Student: I have two sequences, a target and a starting binder. The target is a cupin domain-containing protein from Pseudomonadota: MNTTLSDTSAVADGLPHTTMTRAGTQPSMAGPSGFFTRLVRVDPLFPANENINASGAYVTFEPGARSAWHTHPCGQHLVVTSGVGLTQEWGKPVQEIRPGDVIWCPPGVKHWHGAAPGTAMTHLAITGTTAHGKNVEWLEKVSDEQYNAR
Student: The binder is a nanobody of 125 residues: QVQLQESGGGLVQAGGSLRLSCAASGGTSSIYVEGWFRQAPGKEREFVAASFFNNILIYYADSVRGRFTISRDNAKNTVYLEMNSLKPEDTAVYYCAAGRKPSSGFPEPSSFDFWGQGTQVTVSS

Folding the sequences together gives this model.
């Protein structure tokens, strides 16, 4: 079964019920080197469902690590939870992001995000999903020159 | 027990498109990776595309990047492989696969626990 949700309790009386996924019970994954530079960890939280059509994950970047350039067909929110991050929209300057900052990346906007050179960074990613389950289009890697441009 | 069934294969002219489907049944909530592999005659089975954590991370082999798209319909519990700009080199049996634990590296066939029986794609010149 590739359902994105547990088939808990709702079956017993035909009514929906709350579920809980305990912290630490879903495996972490290293960000694939094809889409990230340096070390990145992904900690999944929740998949999209028919009512809330967005998935969630924490993503932790080691110092200097970053995503490739990419777009999201249904947009993405980032909420920085720790460290100092960097983000850049194609054609605009690199910007620092800090805990508590909320970044909205509208559909189709080419961008990247990652940690500053000297510190790690963690953000929550809430990523919208199309009716067909697509939520990202990965593009080229961010070069050292692009990453270091200020 | 998880069962995977591919459909949508067939014969197509070069430059054409096909969409493969992989329906899952047998009800397990612990699938963390879903993907597609292919095997051409006389070659080893090779990775095509994978979706980790229900599309939180998506990965493509270099040979198909920009032409193929993996996607998922959560309501139907079905994974798709949309194949555009097909080439004769894409001719192969395509296998859907699923795994319970993510790997720290590129998806290898040994990293997947469940496999479909395969569907033939033939691209004529």
């Amino acid at each position: 079964m590739n359902t994105t949700l547990s088939d808990t309790s709702a079956v017993a009386d035909g009514l929906p019920h709350t579920t809980m996924t305990r912290a630490g019970t879903q495996p972490s994954m290293a960000g694939p080197s094809g889409f990230f530079t340096r070390l990145v960890r992904v900690d999944p939280l929740f998949p999209a469902n028919e009512n809330i059509n967005a998935s969630g994950a924490y993503v932790t970047f080691e110092p200097g690590a970053r995503s490739a350039w990419h777009t999201h067909p249904c947009g993405q929110h980032l909420v920085v939870t720790s460290g100092v991050g960097l983000t850049q929209e194609w054609g605009k300057p690199v910007q620092e992001i800090r805990p508590g900052d909320v970044i909205w990346c509208p559909p189709g906007v080419k961008h990247w995000h990652g940690a500053a050179p000297g510190t790690a960074m963690t953000h929550l990613a809430i990523t919208g999903t199309t009716a067909h389950g697509k939520n990202v289009e990965w593009l080229e890697k961010v070069s050292d020159e692009q990453y270091n441009a200020r | 027990q998880v069962q995977l069934q591919e459909s949508g294969g067939g014969l197509v002219q070069a430059g054409g498109s096909l969409r493969l489907s992989c329906a899952a049944s047998g009800g397990t909530s612990s699938i963390y990776v879903e993907g597609w592999f292919r095997q051409a005659p006389g070659k080893e089975r090779e990775f095509v595309a994978a979706s980790f954590f229900n599309n939180i991370l998506i990965y493509y082999a270099d040979s198909v990047r920009g032409r193929f798209t993996i996607s998922r319909d959560n309501a139907k519990n079905t994974v798709y492989l949309e194949m555009n700009s097909l080439k004769p080199e894409d001719t192969a049996v395509y296998y859907c696969a699923a795994g319970r634990k993510p790997s720290s590296g590129f998806p290898e066939p040994s990293s997947f626990d469940f496999w479909g029986q395969g569907t033939q794609v033939t691209v004529s010149s």
Student: Where does the binder sit?

Tutor: On a mostly greasy patch of the target. Strands supply Val42, Pro44, Leu45, Phe46 and the stretch from Glu137 to Glu140, while loops supply Pro27, Met29, Pro32, Phe35 and the run from His132 to Val136. The binder's second CDR does most of the work, from Phe52 to Tyr59, helped by Tyr32 in CDR1 and Pro102 in CDR3. Both chains are numbered sequentially, so these aren't standard antibody numbers. Every structure, and every gain, loss or tie we discuss, is a computational estimate, not a measurement.

Student: I'm thinking about isoleucine 56 to leucine with isoleucine 58 to tyrosine. In the binder, Ile56 packs against target Pro44 and Ser55, and Ile58 lightly meets Asn135, Val136 and Trp138. Worth it?

Tutor: Probably not; binding is predicted to fall, so the working design stays as it is. The model can't place either new side chain reliably. Tyrosine is much bulkier than isoleucine and may crowd position 58, but the pair can't be separated.

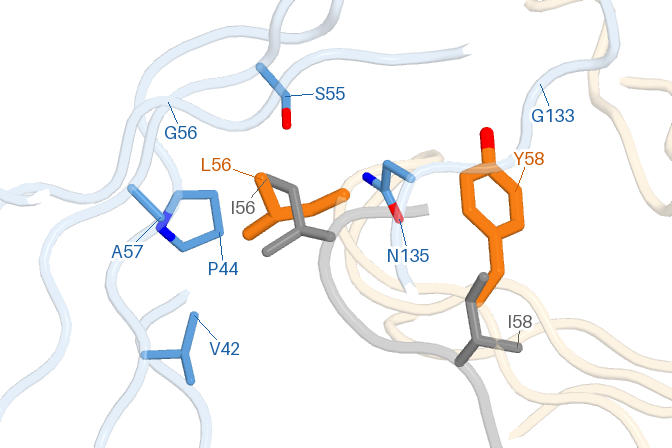
Isoleucine 56 to leucine and isoleucine 58 to tyrosine, old side chains gray and new ones orange, near target residues in blue including Pro44, Ser55 and Asn135. These views use one predicted model apiece and draw its polar contacts as dashes; only those that persist from model to model count as bonds in the text.

Student: Phe52, in CDR2, lies against target Met29. Is phenylalanine 52 to leucine tolerated without loss of affinity?

Tutor: No, some affinity is predicted to be lost, and Phe52 stays. Leucine's position is uncertain in the model, so the contacts don't explain the drop. Leucine is still greasy, so polarity isn't the obvious culprit.

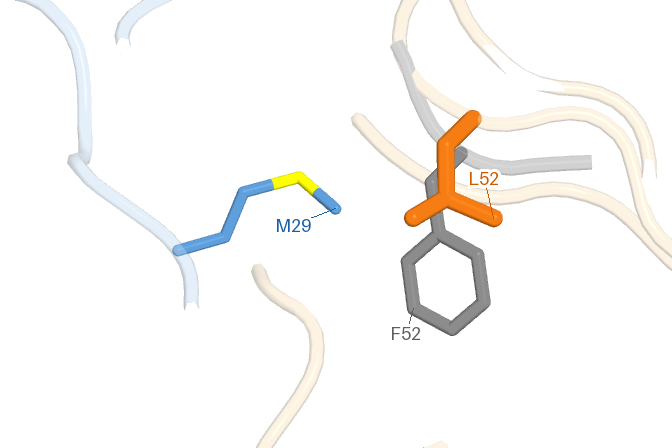
Phenylalanine 52 to leucine, beside target Met29.

Student: Next, leucine 57 to valine plus tyrosine 59 to threonine. Leu57 packs on target Met29 and Val42; Tyr59 covers target Pro32 and Phe35. What would you expect from this variant against the target?

Tutor: Expect weaker binding, likely. Neither substitution is kept, and neither new residue gets a dependable placement. Threonine has no aromatic ring to cover Pro32 and Phe35, which may matter, though the valine could share the blame.

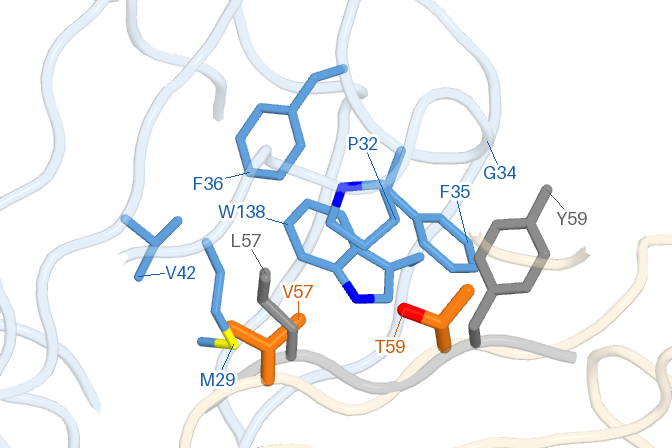
Leucine 57 to valine and tyrosine 59 to threonine, with target residues including Met29, Pro32, Phe35 and Val42.

Student: What about gentler changes, isoleucine 56 to valine and leucine 57 to isoleucine? Ile56 still sits on target Pro44 and Ser55, and Leu57 on Met29 and Val42. Worth trying?

Tutor: Probably not; a drop in binding is predicted, and the working design is unchanged. Again the model gives no trustworthy position for the new side chains. Both remain greasy, so shape rather than polarity may be the problem, at one position or both.

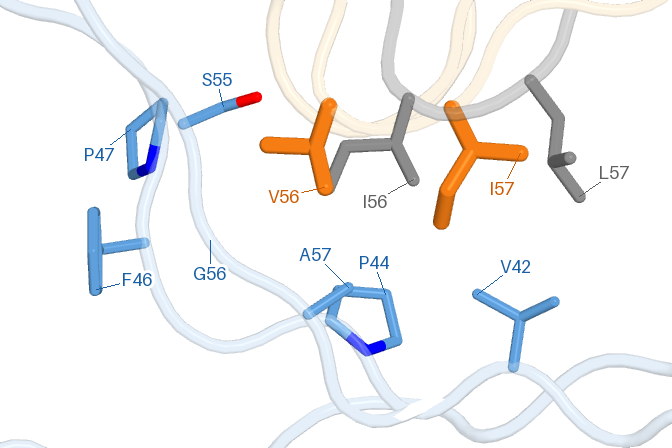
Isoleucine 56 to valine and leucine 57 to isoleucine, with target residues including Val42, Pro44 and Ser55.

Student: Ser30, in CDR1, has no steady contact with the target. Is serine 30 to lysine tolerated without loss of affinity?

Tutor: Yes, and predicted affinity even improves, so Lys30 is carried forward. Yet Lys30 touches nothing steadily either. The one new contact is elsewhere: the side chain of binder Ser71 hydrogen-bonds to the backbone of target His132. How a lysine at 30 would bring that about isn't clear from the contacts.

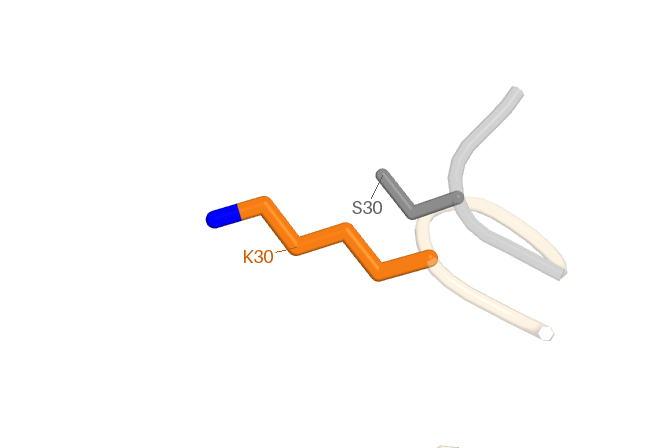
Serine 30 to lysine, with no target residue close enough to be drawn.

Student: Now tyrosine 32 to serine. Tyr32, also in CDR1, packs on target Pro27. What would you expect if it were applied?

Tutor: Expect much weaker binding, likely. Tyr32 stays. The model has no reliable placement for Ser32, and a small polar side chain can't replace the ring's broad surface against Pro27, which is a plausible reason for so large a drop.

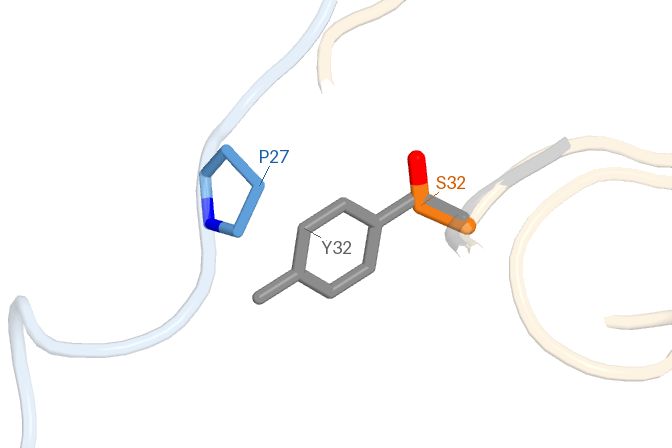
Tyrosine 32 to serine, the variant laid onto the earlier design's pose, with target Pro27.

Student: In CDR3, Gly105 just grazes target Pro32. I'm thinking about glycine 105 to proline. Worth it?

Tutor: Probably not; predicted binding falls, and Gly105 is kept. The position of Pro105 is unsettled. Proline is rigid where glycine is flexible, so the loop may no longer take the shape it needs.

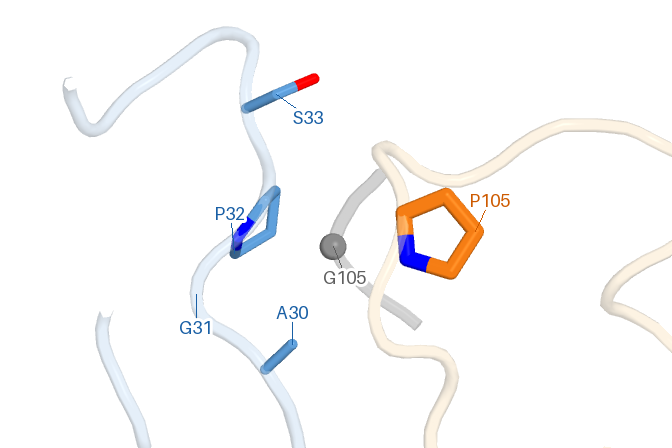
Glycine 105 to proline, the variant laid onto the earlier design's pose, with target Ala30, Gly31, Pro32 and Ser33.

Student: Then three at once: tyrosine 32 to phenylalanine, phenylalanine 53 to leucine and glycine 105 to leucine. Tyr32 is on target Pro27, Phe53 on Pro27, Met29 and Pro44, and Gly105 barely reaches Pro32. Are they tolerated without loss of affinity?

Tutor: No, affinity is predicted to drop, and none is adopted. All three new side chains are poorly placed in the model. Phe32 keeps its ring while Leu53 gives one up, which could thin the cover over the target's greasy patch, but nothing here isolates one substitution.

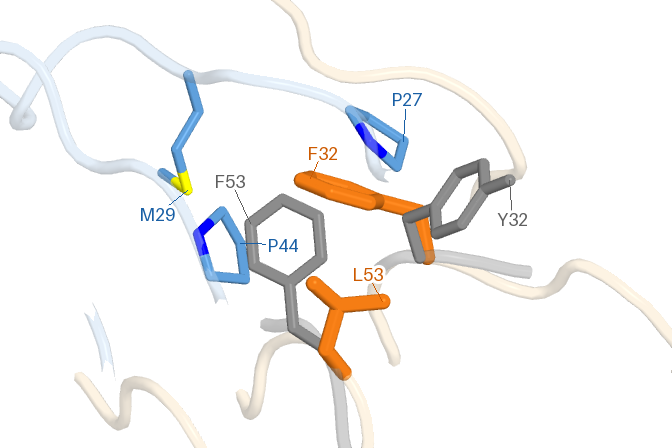
Tyrosine 32 to phenylalanine and phenylalanine 53 to leucine, with target Pro27, Met29 and Pro44.

Student: Consider isoleucine 58 to threonine with phenylalanine 112 to leucine. Ile58 packs on target Asn135, and its backbone hydrogen-bonds to Trp138. Phe112 has no steady target contact. What would you expect?

Tutor: Expect stronger binding, probably. Both substitutions join the working design. Thr58 keeps the backbone bond to Trp138 but not the packing on Asn135, and Leu112 touches nothing. Elsewhere, binder Asn55 gains a side-chain hydrogen bond to the backbone of target Gly133, while Ser71 stops packing on His132. A small, partly polar residue may suit the polar surroundings at 58, though Leu112 came along too.

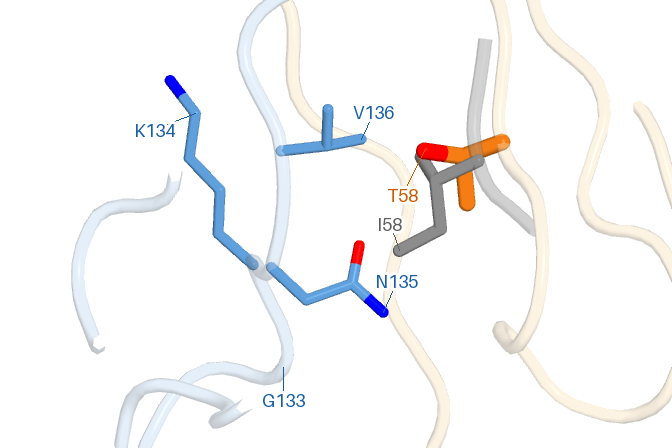
Isoleucine 58 to threonine, with target Gly133, Lys134, Asn135 and Val136.

Student: In this new working design, Leu57 packs on target Met29, Pro32 and Trp138, and Pro107 in CDR3 touches nothing steadily. How about leucine 57 to methionine and proline 107 to glutamate? Worth it?

Tutor: Probably, yes. A gain in binding is predicted, and both are kept. Met57 now packs on target Val42 instead, Glu107 makes no steady contact, and binder Phe106 picks up packing on Met29. Methionine is greasy but flexible, so it may fit where valine and isoleucine did not. The glutamate's share is unknown.

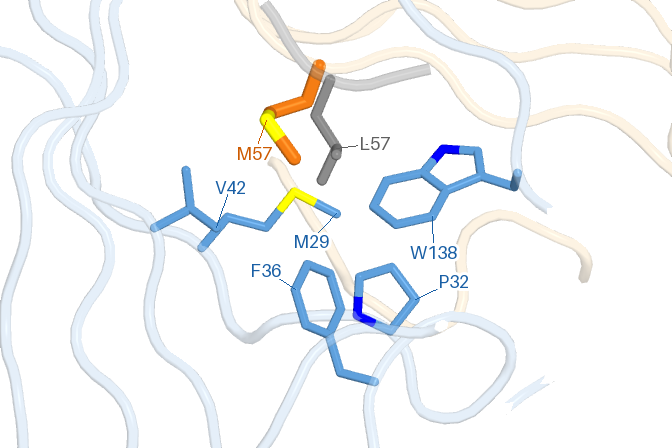
Leucine 57 to methionine, with target residues including Met29, Pro32, Val42 and Trp138.

Student: Thr58 now hydrogen-bonds to target Asn135, and its backbone still bonds to Trp138. Is threonine 58 to arginine tolerated without loss of affinity?

Tutor: No, a large loss of affinity is predicted, and Thr58 stays. The whole pose shifts. Arg58 packs on target Gly133 and Lys134, with a side-chain hydrogen bond to Gly133's backbone, and the backbone of binder Ile56 gains a bond to Asn135. In exchange, Tyr59 leaves Trp138, Thr69 leaves Lys134 and Phe106 leaves Met29. Arginine is long and shares Lys134's positive charge, so it is probably a poor neighbor.

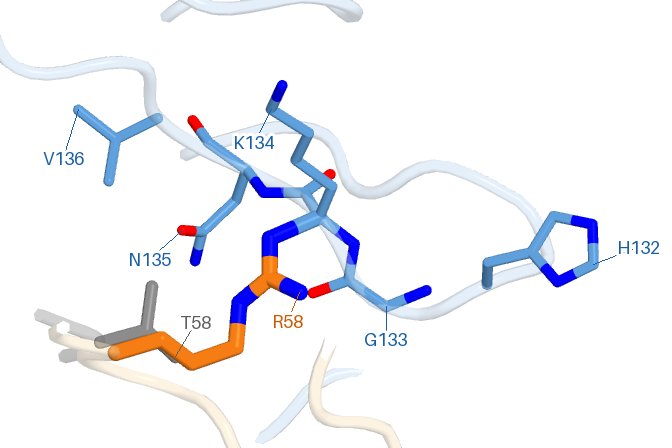
Threonine 58 to arginine, with target His132, Gly133, Lys134, Asn135 and Val136.

Student: Let me revisit phenylalanine 52 to leucine, this time with serine 29 to phenylalanine and serine 111 to threonine. Phe52 still packs on target Met29; the two serines have no steady contact. What would you expect?

Tutor: Expect stronger binding, probably, and all three are carried forward. Leu52 holds on to Met29, Phe29 only brushes target Thr3 and Thr4, and Thr111 touches nothing. The backbone of binder Phe68 gains a hydrogen bond to Lys134, while Arg65 loses its side-chain bond to Trp138's backbone. Leucine 52 alone was unfavorable in the original design, so its effect may depend on its surroundings. The contacts don't say which substitution helps.

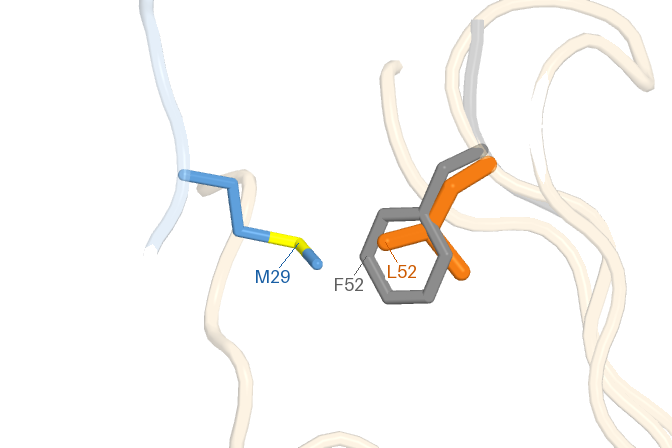
Phenylalanine 52 to leucine, with target Met29.

Student: Then phenylalanine 29 back to serine, with isoleucine 31 to threonine and glycine 105 to aspartate. Phe29 brushes target Thr3 and Thr4, Ile31 brushes Asn2, and Gly105 now has no steady contact. Worth it?

Tutor: Not for binding; essentially no change is predicted, so the working design keeps Phe29, Ile31 and Gly105. None of the new residues has a steady target contact. What is lost was slight to begin with, which may be why little changes, although opposing effects could also cancel.

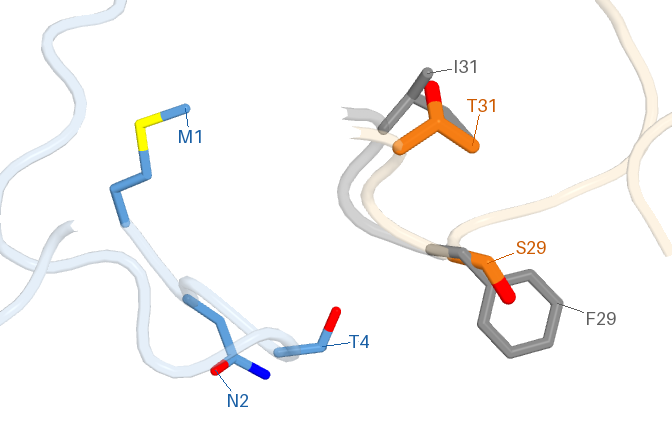
Phenylalanine 29 to serine and isoleucine 31 to threonine, with target Met1, Asn2 and Thr4.

Student: Phe106, in CDR3, packs on target Pro32. Is phenylalanine 106 to histidine tolerated without loss of affinity?

Tutor: No, predicted affinity falls sharply, and Phe106 stays. His106 makes no steady contact. Thr58 also loses its bond to target Asn135, Tyr59 its packing on Trp138, and Gly66 its backbone bond to Glu137. Histidine is aromatic but more polar, so it probably suits Pro32 less well.

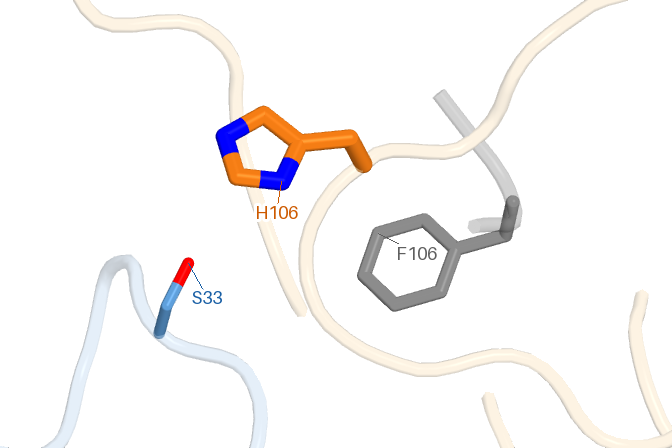
Phenylalanine 106 to histidine, the old binder laid onto the new pose, with target Ser33.

Student: What about phenylalanine 53 to leucine with threonine 58 to leucine? Phe53 packs on target Pro27, Met29 and Pro44. Thr58 bonds to Asn135 and, through its backbone, to Trp138. What would you expect?

Tutor: Expect much weaker binding, likely; neither is kept. Leu53 holds Met29 and Pro44 but drops Pro27. Leu58 packs on Lys134 and Asn135 and keeps the backbone bond. Binder Arg65 gains packing on Trp138 and a side-chain bond to its backbone, but Ile56 loses Phe46 and Pro47, and Phe68 its backbone bond to Lys134. Leucine's side chain can't hydrogen-bond to Asn135, a possible cause, but Leu53 may contribute.

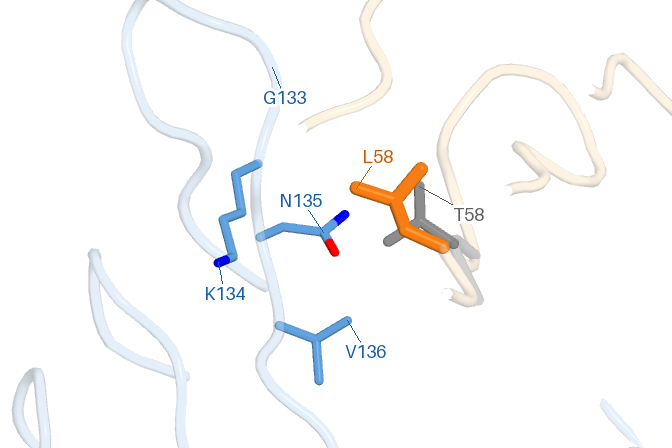
Threonine 58 to leucine, with target Gly133, Lys134, Asn135 and Val136.

Student: Another triple: phenylalanine 53 to asparagine, tyrosine 59 to methionine and proline 102 to tyrosine. Phe53 has the same three partners, Tyr59 packs on target Pro32, Phe35 and Trp138, and Pro102 on Pro27 and Met29. Worth it?

Tutor: Probably not; a large fall in binding is predicted, and all three are left out. The model places none of the new side chains with any certainty. Polar asparagine is an unlikely match for target Met29 and Pro44, but the three effects can't be untangled.

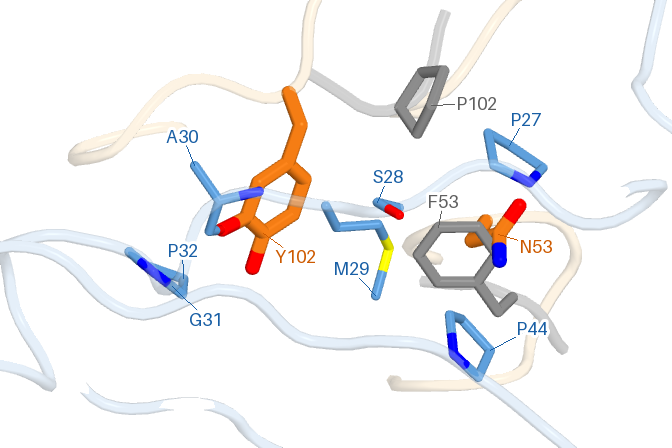
Phenylalanine 53 to asparagine and proline 102 to tyrosine, with target residues including Pro27, Met29, Pro32 and Pro44.

Student: And tyrosine 32 to asparagine with glutamate 34 to serine? Tyr32 packs on target Pro27, and Glu34 lightly meets Met1 and Asn2. Are they tolerated without loss of affinity?

Tutor: No, a large loss of affinity is predicted, and the working design stands. Asn32 only grazes Pro27, and Ser34 touches nothing steadily. Binder Arg65 gains a salt bridge with target Glu137 and a side-chain bond to Trp138's backbone, but Phe68 loses its backbone bond to Lys134 and Ser104 its packing on Pro32. Losing the ring at 32 is a likely factor, as with serine there, though Ser34 changed too.

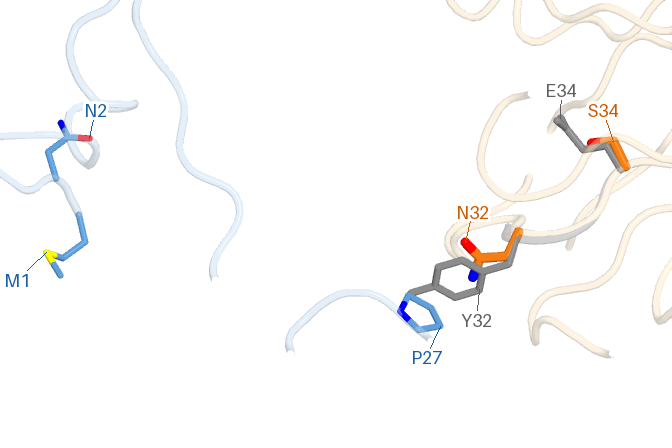
Tyrosine 32 to asparagine and glutamate 34 to serine, with target Met1, Asn2 and Pro27.

Student: So which design comes out on top?

Tutor: The one completed by phenylalanine 29, leucine 52 and threonine 111, which also carries Lys30, Met57, Thr58, Glu107 and Leu112. It is predicted to bind far better than the start, though whether it truly binds is unknown. Its sequence is: QVQLQESGGGLVQAGGSLRLSCAASGGTFKIYVEGWFRQAPGKEREFVAASLFNNIMTYYADSVRGRFTISRDNAKNTVYLEMNSLKPEDTAVYYCAAGRKPSSGFEEPSTLDFWGQGTQVTVSS

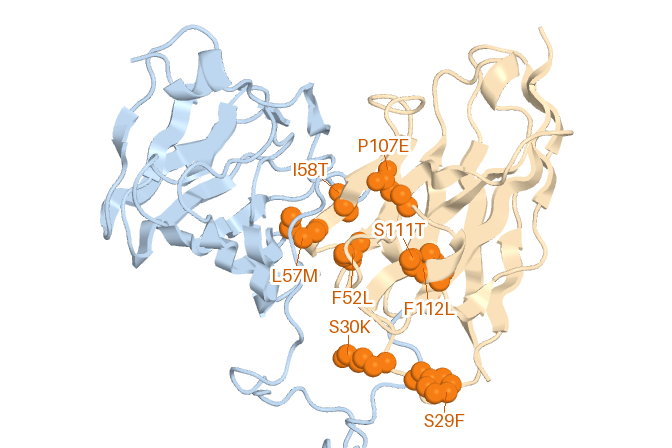
The whole final complex, target pale blue and binder pale orange, with side chains that differ from the start as orange spheres.

Student: What does this target want from a binder?

Tutor: The predictions favor a greasy, largely aromatic surface over target Pro27, Met29, Pro32, Phe35 and Pro44. Binder Tyr32 should keep its ring on Pro27: serine alone is strongly unfavorable, and asparagine fares badly in a pair. Phe106 belongs on Pro32, where histidine fails. Phe53 and Tyr59 look best left aromatic, though their replacements were only tried in combinations. Pro102 also packs on Pro27 and Met29, but its one replacement came in a triple.

Student: And the rest of CDR2?

Tutor: Position 57 favors flexible methionine over valine or isoleucine, and Ile56 is best left alone, both with the doubt that comes from paired changes. Position 52 accepts leucine in the final design but not in the original. Position 58 favors small, polar threonine, which can bond to target Asn135. Avoid arginine there, beside Lys134; leucine and tyrosine also did poorly, but in company. In CDR3, avoid proline at 105. The gain from Lys30 is predicted without a contact to explain it, so treat it as a lead, not a rule.